User: The target is a sensor of blue light using FAD, from Erythrobacteraceae.

Target sequence: MERLIYTSTAAENLSSPDVFAIVAQSERNNSASGIGGFLIHSGGRFLQLLEGPALRLEALMAEIEADARHHGVEVIYRAPAEETWFPDWDMKPLISFSGTPGLEELREVLAEKDPSGEIMGHVLSFLEGPAPR

Starting antibody Fv, numbered sequentially along each chain (H: heavy, L: light): VH: EVQLVESGGGLVQPGGSLRLSCAASGFTFSSYSMHWVRQAPGKGLEWVASIWVRYSITYYADSVKGRFTISADTSKNTAYLQMNSLRAEDTAVYYCARLDFTSGKVLGFDYWGQGTLVTVSS VL: DIQMTQSPSSLSASVGDRVTITCRASQSVSNDLAWYQQKPGKAPKLLIYSDTTLQSGVPSRFSGSRSGTDFTLTISSLQPEDFATYYCQQLFQIPATFGEGTKVEIK

Predicted structure:
């Protein structure tokens, strides 16, 4: 089992319906592959945490990298996972078009599962970073 | 046409080192993971190591962890296996292979090289 | 690590015979199982992936099936070119372990 975070830049002219379509497709794909995690959309950028079998993550990431609805895919975190942290989250959407998305549920899970705060640190750094312009 | 060509095998004493190369052509090298599989004389296949080329993420079998290092050079479309502290049980034909996948689904090793022989003997 | 127990270790068969090779995983590997054919002095060749799907160019006499953690490769009518060693491999977890192999011989 592995846990991985990537970030990317949304393609120009993505509408709100386009973003929700991306989320729905991600949820279906992750469920079919036995992969869990969450997806954040904020400021024209994506951050996604994925956890699952290493080779399935490689296969899913190849599809993610080829998706024209974003670019600049960068893996910013990877570690072995001894257990799943998000067994009930095939893909949890955390979305905001006008500000910071609500993180209360994520904070609760991570406070128990990642007491070092490493994952939340990546999330907060992503949300505080300026959009590329 | 997809091709994988291994090189660098040979005779080496126990405790010695060798570096194997796997030259790839006919596909976008950085989009795949590359795997090393070995086969001792008269024995079955044993998975050894892999590299997810794009991100340089590596995995190792416990039998080689700490002794072998897999790497890739995307400018040369070549994967490498640095083998240190070699033992007699490392004697095998070493194959490189490409992992095939689609839409988040793992398929199998669809292309293999012809193998390179490593003999560890005093 | 996931152990792949393959049986039989060898078998003798005649052209035209139905041949069945089994592979048992020590735990669930979902549908991440592949079958390979290897002839002496050659690299393995992918036959079947995802338990049951034939690789392009593989004859339809080859088939795969699954029951829980038990996987089966079947050759419905053995041909002279099918005398080889066959391996299963799980691709669900690292290390991506192989079965021990089944040698199919003429007789």
């Amino acid at each position: 089992m592995e846990r991985l975070i990537y970030t990317s830049t949304a393609a120009e002219n993505l509408s709100s319906p386009d973003v929700f379509a991306i989320v729905a497709q991600s949820e279906r794909n992750n469920s079919a592959s036995g992969i869990g995690g969450f997806l954040i959309h904020s400021g024209g950028r994506f951050l996604q945490l994925l956890e699952g079998p290493a080779l399935r993550l490689e296969a899913l990431m190849a599809e993610i990298e080829a998706d024209a609805r974003h670019h600049g895919v960068e893996v910013i975190y990877r570690a072995p996972a001894e257990e799943t942290w998000f067994p009930d989250w095939d893909m949890k959407p955390l979305i905001s078009f006008s500000g910071t998305p609500g993180l209360e549920e994520l904070r609760e899970v991570l406070a128990e599962k990642d007491p070092s705060g490493e994952i939340m640190g990546h999330v907060l750094s992503f949300l505080e970073g300026p959009a590329p312009r | 046409e997809v091709q994988l060509v291994e090189s660098g095998g040979g005779l080496v004493q126990p405790g010695g080192s060798l570096r194997l190369s796997c030259a790839a052509s006919g596909f976008t090298f950085s989009s795949y993971s590359m795997h090393w599989v070995r086969q001792a004389p008269g024995k079955g296949l044993e998975w050894v190591a892999s590299i997810w080329v794009r991100y340089s993420i590596t995995y190792y079998a416990d039998s080689v962890k700490g002794r072998f290092t897999i790497s890739a050079d995307t400018s040369k479309n070549t994967a490498y296996l640095q083998m240190n502290s070699l033992r007699a049980e490392d004697t095998a034909v070493y194959y490189c292979a490409r992992l095939d996948f689609t839409s988040g689904k793992v398929l199998g090793f669809d292309y293999w090289g012809q193998g390179t022989l490593v003999t560890v003997s005093s | 690590d996931i152990q792949m127990t393959q049986s039989p270790s060898s078998l003798s068969a005649s052209v035209g015979d139905r041949v069945t090779i089994t592979c048992r995983a020590s735990q669930s590997v979902s549908n991440d199982l592949a079958w390979y054919q290897q002839k002496p002095g050659k690299a393995p060749k992918l036959l079947i992936y995802s338990d049951t799907t034939l690789q392009s160019g593989v004859p339809s006499r080859f088939s795969g099936s699954r029951s829980g953690t038990d996987f089966t490769l079947t050759i419905s009518s053995l041909q002279p070119e099918d005398f080889a060693t066959y391996y299963c491999q799980q691709l669900f977890q690292i290390p991506a372990t192989f079965g021990e192999g089944t040698k199919v011989e003429i007789k």

Model: All structures and outcomes here come from computation, so each verdict reflects a predicted interface and not a measured affinity.

User: What happens on changing H:tyrosine 55 to serine?

Model: The mutant comes out far behind the starting design in the prediction. In CDR-H2, H:Tyr55 hydrogen-bonds to target Glu65 and rests against it and Val75. With serine, the antibody cannot be placed reliably, probably because so short a side chain cannot replace the ring's reach and surface.

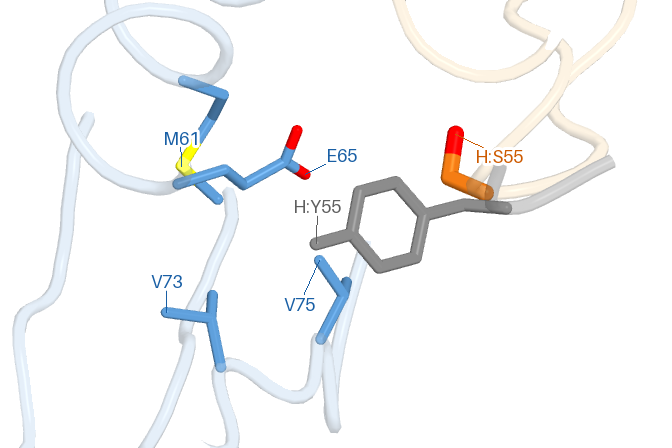
H:tyrosine 55 (gray) to serine (orange), overlaid on the earlier pose, with target Met61, Glu65, Val73 and Val75 in blue. The close-ups each come from a single predicted structure, whose polar contacts are dashed; the text counts only contacts that most of the models share.

User: How about H:tyrosine 59 to isoleucine with H:valine 106 to leucine?

Model: Together they are predicted to impair binding severely. H:Tyr59 lies against target Glu2 and Ala54, hydrogen-bonding to the glutamate, while H:Val106 in CDR-H3 meets target Leu55 and Arg56. The mutant has no dependable binding arrangement, and either mutation could be responsible.

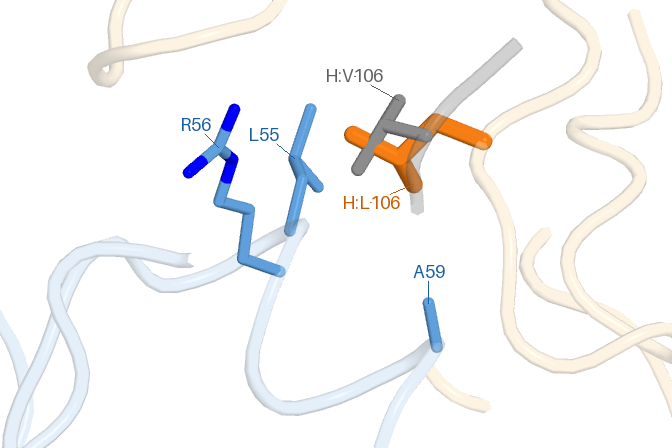
H:valine 106 to leucine, beside target Leu55, Arg56 and Ala59.

User: And H:tyrosine 55 to arginine with H:tyrosine 59 to phenylalanine?

Model: This pair falls far behind in the prediction. Arginine could in principle pair with target Glu65 but gives up the ring against Val75, and phenylalanine lacks the hydroxyl for bonding to target Glu2. No convincing complex emerges to show which loss matters.

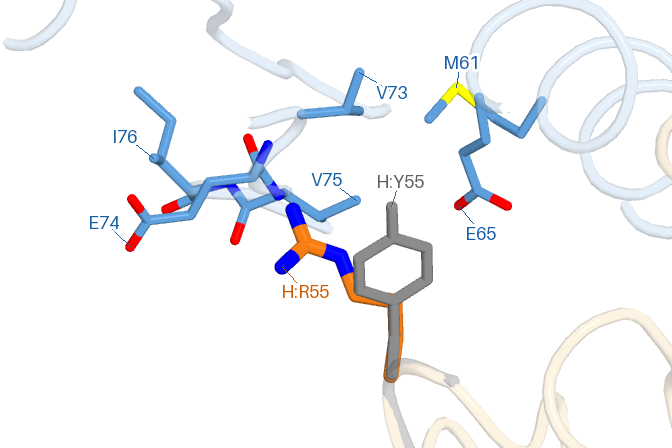
H:tyrosine 55 to arginine, overlaid on the earlier pose, near target Met61, Glu65 and Val75.

User: What does H:arginine 54 to phenylalanine do?

Model: Predicted binding is about unchanged, so the starting design remains the running best. H:Arg54 in CDR-H2 forms a salt bridge with target Glu65, which phenylalanine only grazes. That charge pair therefore seems dispensable.

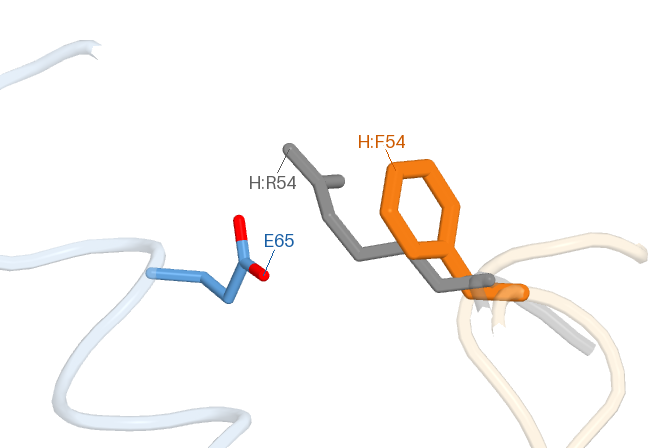
H:arginine 54 to phenylalanine, with target Glu65.

User: What about L:isoleucine 94 to leucine?

Model: It comes out level in the prediction and is not kept. Both side chains at this CDR-L3 position sit against target Leu55, as suits similar hydrophobic residues. Elsewhere, the H:Gly104 backbone gains a hydrogen bond to target Glu63, without evident benefit.

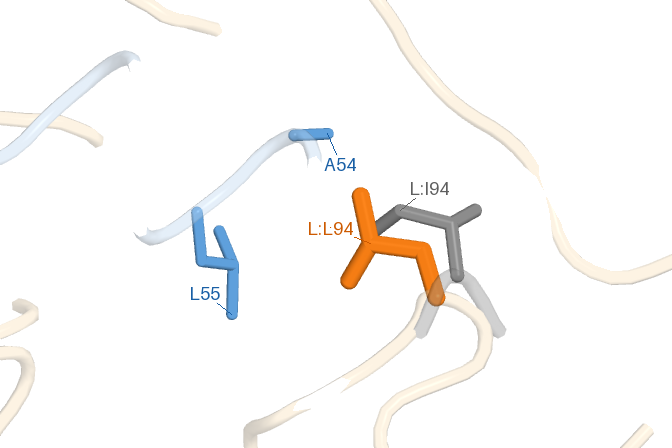
L:isoleucine 94 to leucine, next to target Ala54 and Leu55.

User: How does H:serine 103 to glycine fare?

Model: It is predicted to improve binding and becomes the running best. This CDR-H3 position only brushes target Glu63 before and after, while neighbouring H:Gly104 gains a backbone hydrogen bond to that glutamate. Glycine may let the loop settle more easily, but the same bond appears in the L:Leu94 mutant, so the contacts alone do not explain the gain.

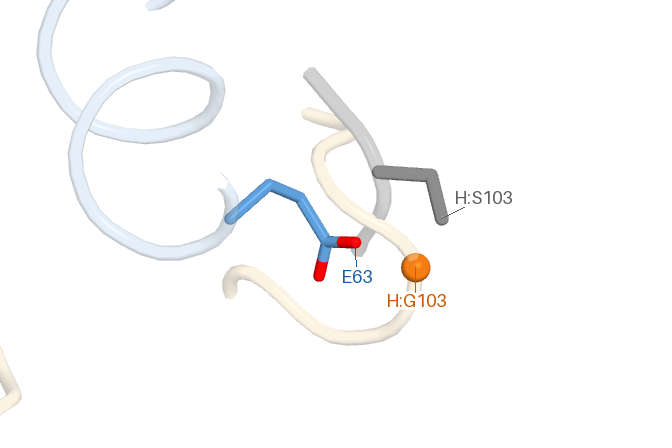
H:serine 103 to glycine, near target Glu63.

User: What of H:tyrosine 55 to tryptophan plus H:tyrosine 59 to serine?

Model: The prediction puts this mutant far behind the running best. There, H:Tyr55 fits against target Met61, Glu65 and Val75, and H:Tyr59 against target Glu2, Ala54 and Arg78. The mutant's placement is uncertain. Tryptophan may crowd its site, serine may leave a gap, or both.

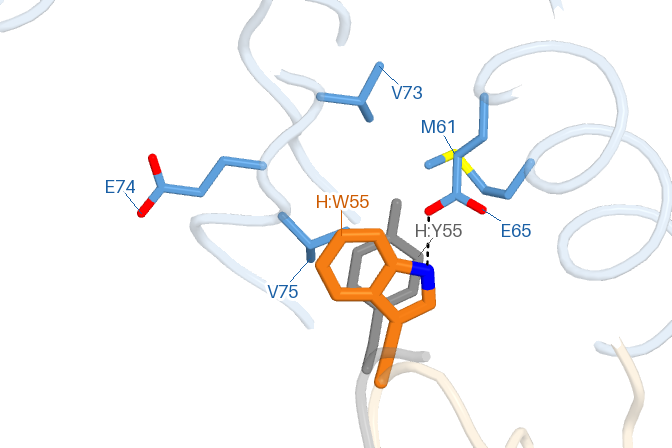
H:tyrosine 55 to tryptophan, among target Met61, Glu65, Val73, Glu74 and Val75.

User: And L:phenylalanine 92 to tyrosine?

Model: This comes out ahead in the prediction and joins H:Gly103 in the running best. The CDR-L3 ring keeps its contact with target Pro53 and now also reaches Arg56. A polar-tipped ring plausibly suits a spot between proline and arginine, although no new hydrogen bond is modelled.

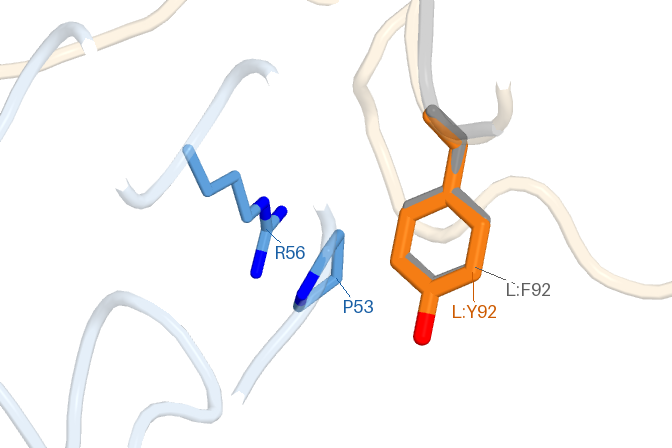
L:phenylalanine 92 to tyrosine, with target Pro53 and Arg56.

User: What follows from H:serine 33 to arginine?

Model: Binding is predicted to be greatly impaired. H:Ser33 in CDR-H1 hydrogen-bonds to target Glu58. Arginine offers a complementary charge, yet yields no trustworthy complex, which suggests too little room for a long side chain.

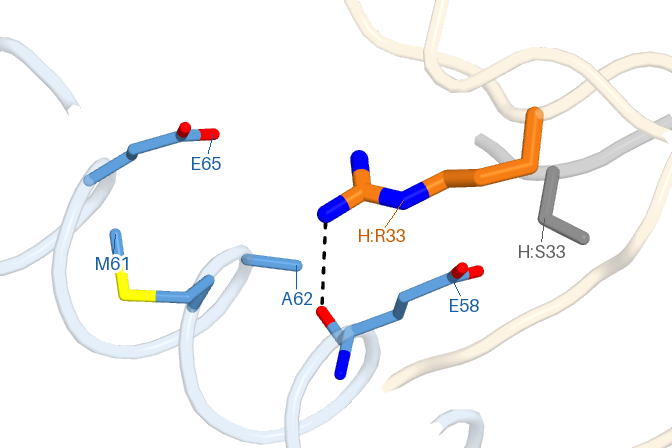
H:serine 33 to arginine, beside target Glu58, Met61, Ala62 and Glu65.

User: How about H:tyrosine 55 to histidine with L:tyrosine 92 to serine?

Model: The pair comes out behind in the prediction. Histidine preserves the hydrogen bond to target Glu65 and the contact with Val75, but loses Met61. L:Ser92 merely skims target Pro53 and Ala54, and the hydrogen bonds from L:Ser30 and L:Asn31 to target Arg56 disappear. Both sites lose packing, so neither can take the blame alone.

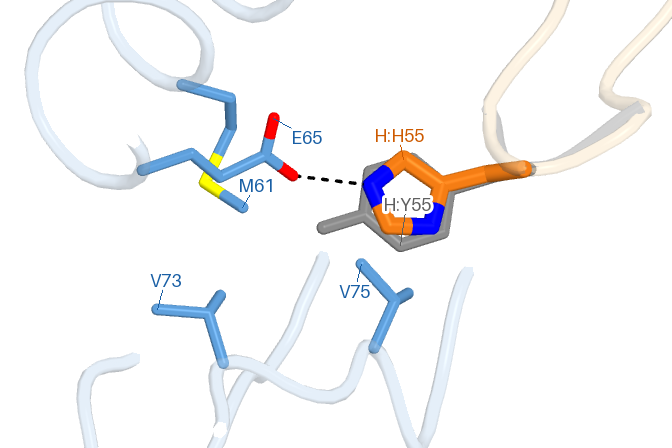
H:tyrosine 55 to histidine, with target Met61, Glu65, Val73 and Val75.

User: What does L:glutamine 93 to leucine do?

Model: It makes little predicted difference, and the running best stands. This CDR-L3 glutamine has no consistent target contact, and leucine scarcely reaches target Met1 and Pro53, suggesting a position at the interface's edge.

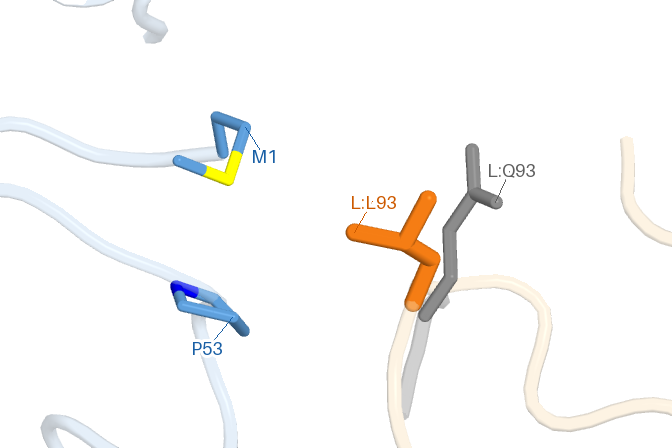
L:glutamine 93 to leucine, near target Met1 and Pro53.

User: And H:isoleucine 57 to glutamate?

Model: That mutation is predicted to impair binding. H:Ile57 in CDR-H2 leans on target Arg78. Glutamate keeps that contact and adds a salt bridge, but also brings negative charge close to target Glu2. Repulsion, along with the cost of shedding water, may outweigh the attraction.

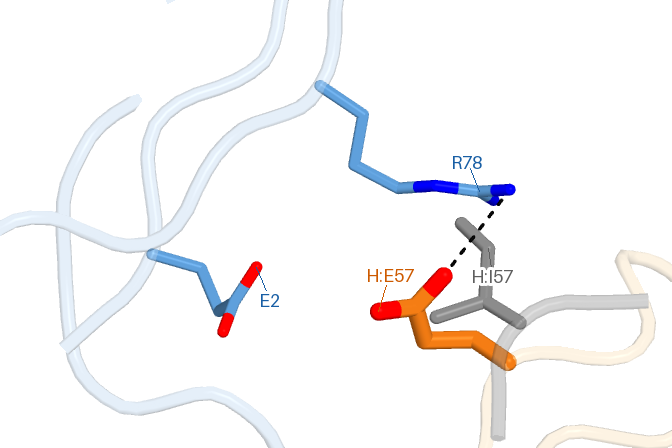
H:isoleucine 57 to glutamate, with target Glu2 and Arg78.

User: What about H:glycine 104 to threonine with H:valine 106 to tyrosine?

Model: They land far behind in the prediction. In the running best, the H:Gly104 backbone bonds to target Glu63, and H:Val106 nestles against target Leu55 and Arg56. The mutant finds no reliable fit. Threonine may restrict the loop and tyrosine may be too bulky, but their effects cannot be separated.

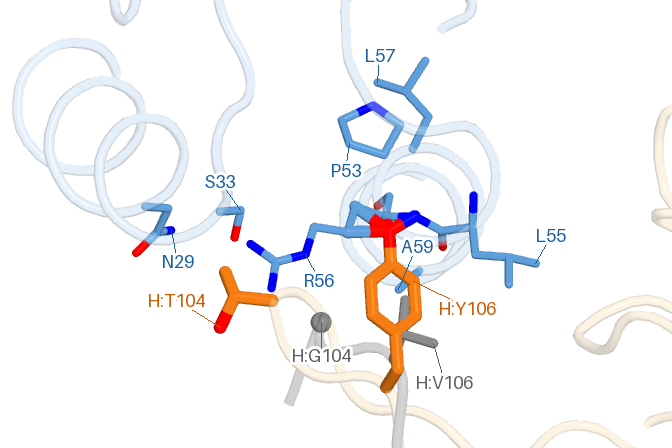
H:glycine 104 to threonine and H:valine 106 to tyrosine, near target Ser33, Leu55, Arg56 and Ala59.

User: How does H:phenylalanine 101 to valine fare with L:glutamine 93 to leucine?

Model: The combination is predicted to improve binding, and both mutations enter the running best. In CDR-H3, H:Phe101 contacts target Glu58 and Ala59, whereas valine keeps only Ala59. H:Ser33 gains a backbone hydrogen bond with target Glu58, and H:Gly104 loses its bond to target Glu63. L:Leu93 still hardly meets target Met1 and Pro53 and is neutral alone, so valine probably drives the gain, perhaps by making room around Glu58.

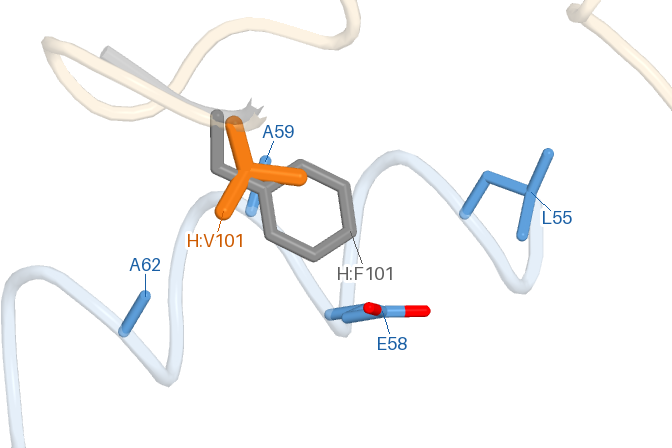
H:phenylalanine 101 to valine, beside target Leu55, Glu58, Ala59 and Ala62.

User: And H:tyrosine 59 to glutamate with H:glycine 103 to histidine?

Model: In the prediction, this mutant comes out far behind. H:Glu59 trades the ring's packing against target Glu2 and Ala54 for a salt bridge to Arg78, with its charge close to Glu2. The H:His103 backbone bonds to target Glu63, and L:Leu93 now presses against target Met1 and Pro53. Repulsion, the missing ring or lost loop flexibility may outweigh these additions.

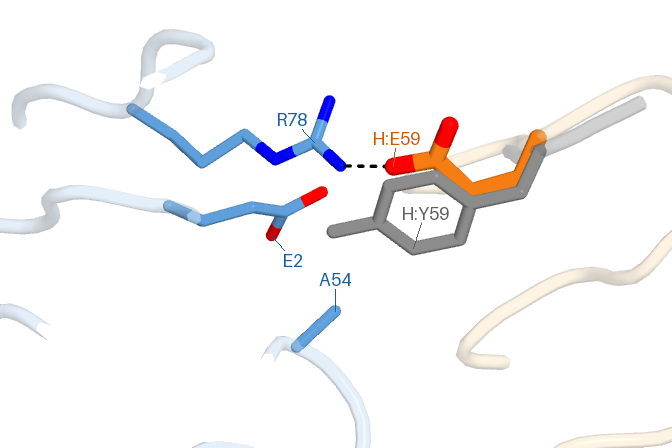
H:tyrosine 59 to glutamate, with target Glu2, Ala54 and Arg78.

User: Which design is best overall?

Model: It combines H:serine 103 to glycine, L:phenylalanine 92 to tyrosine, H:phenylalanine 101 to valine and L:glutamine 93 to leucine. It comes out far ahead of the start in the prediction, with a confidently modelled interface.

Final sequence: VH: EVQLVESGGGLVQPGGSLRLSCAASGFTFSSYSMHWVRQAPGKGLEWVASIWVRYSITYYADSVKGRFTISADTSKNTAYLQMNSLRAEDTAVYYCARLDVTGGKVLGFDYWGQGTLVTVSS VL: DIQMTQSPSSLSASVGDRVTITCRASQSVSNDLAWYQQKPGKAPKLLIYSDTTLQSGVPSRFSGSRSGTDFTLTISSLQPEDFATYYCQQLYLIPATFGEGTKVEIK

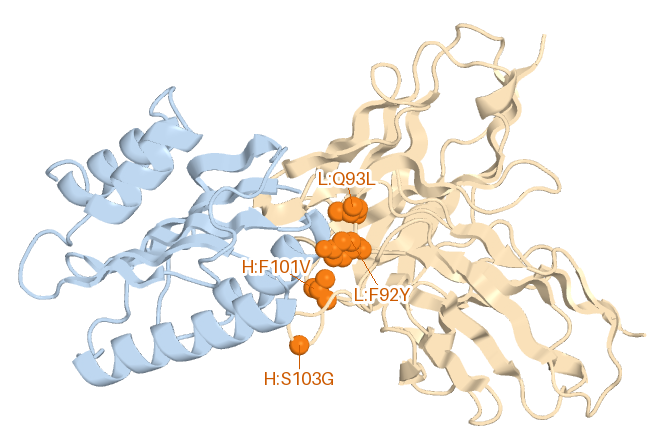
The whole final complex, with the target pale blue, the binder pale orange and side chains that differ from the start as orange spheres.

User: What does this target want from a binder?

Model: The predictions favor hydrophobic side chains around target Leu55, supplied by H:Leu99, H:Val106, L:Leu91 and either isoleucine or leucine at L:94. Target Arg56 takes a salt bridge from L:Asp32, hydrogen bonds from L:Ser30 and L:Asn31, and packing from L:Tyr92.

Around target Glu58, they favor small, polar H:Ser33 and compact H:Val101, with flexible glycine at H:103. Aromatic H:Trp52 and H:Tyr55 cover target Met61, and the tyrosine also bonds to Glu65. H:Tyr59 is worth keeping against target Glu2 and Ala54, though it is never mutated alone. H:54 and L:93 appear more tolerant.

The predictions argue against replacing H:Tyr55, putting a long side chain at H:33 and, less certainly, enlarging H:Val106. They also disfavor acidic residues near target Glu2, even when these form a salt bridge with Arg78.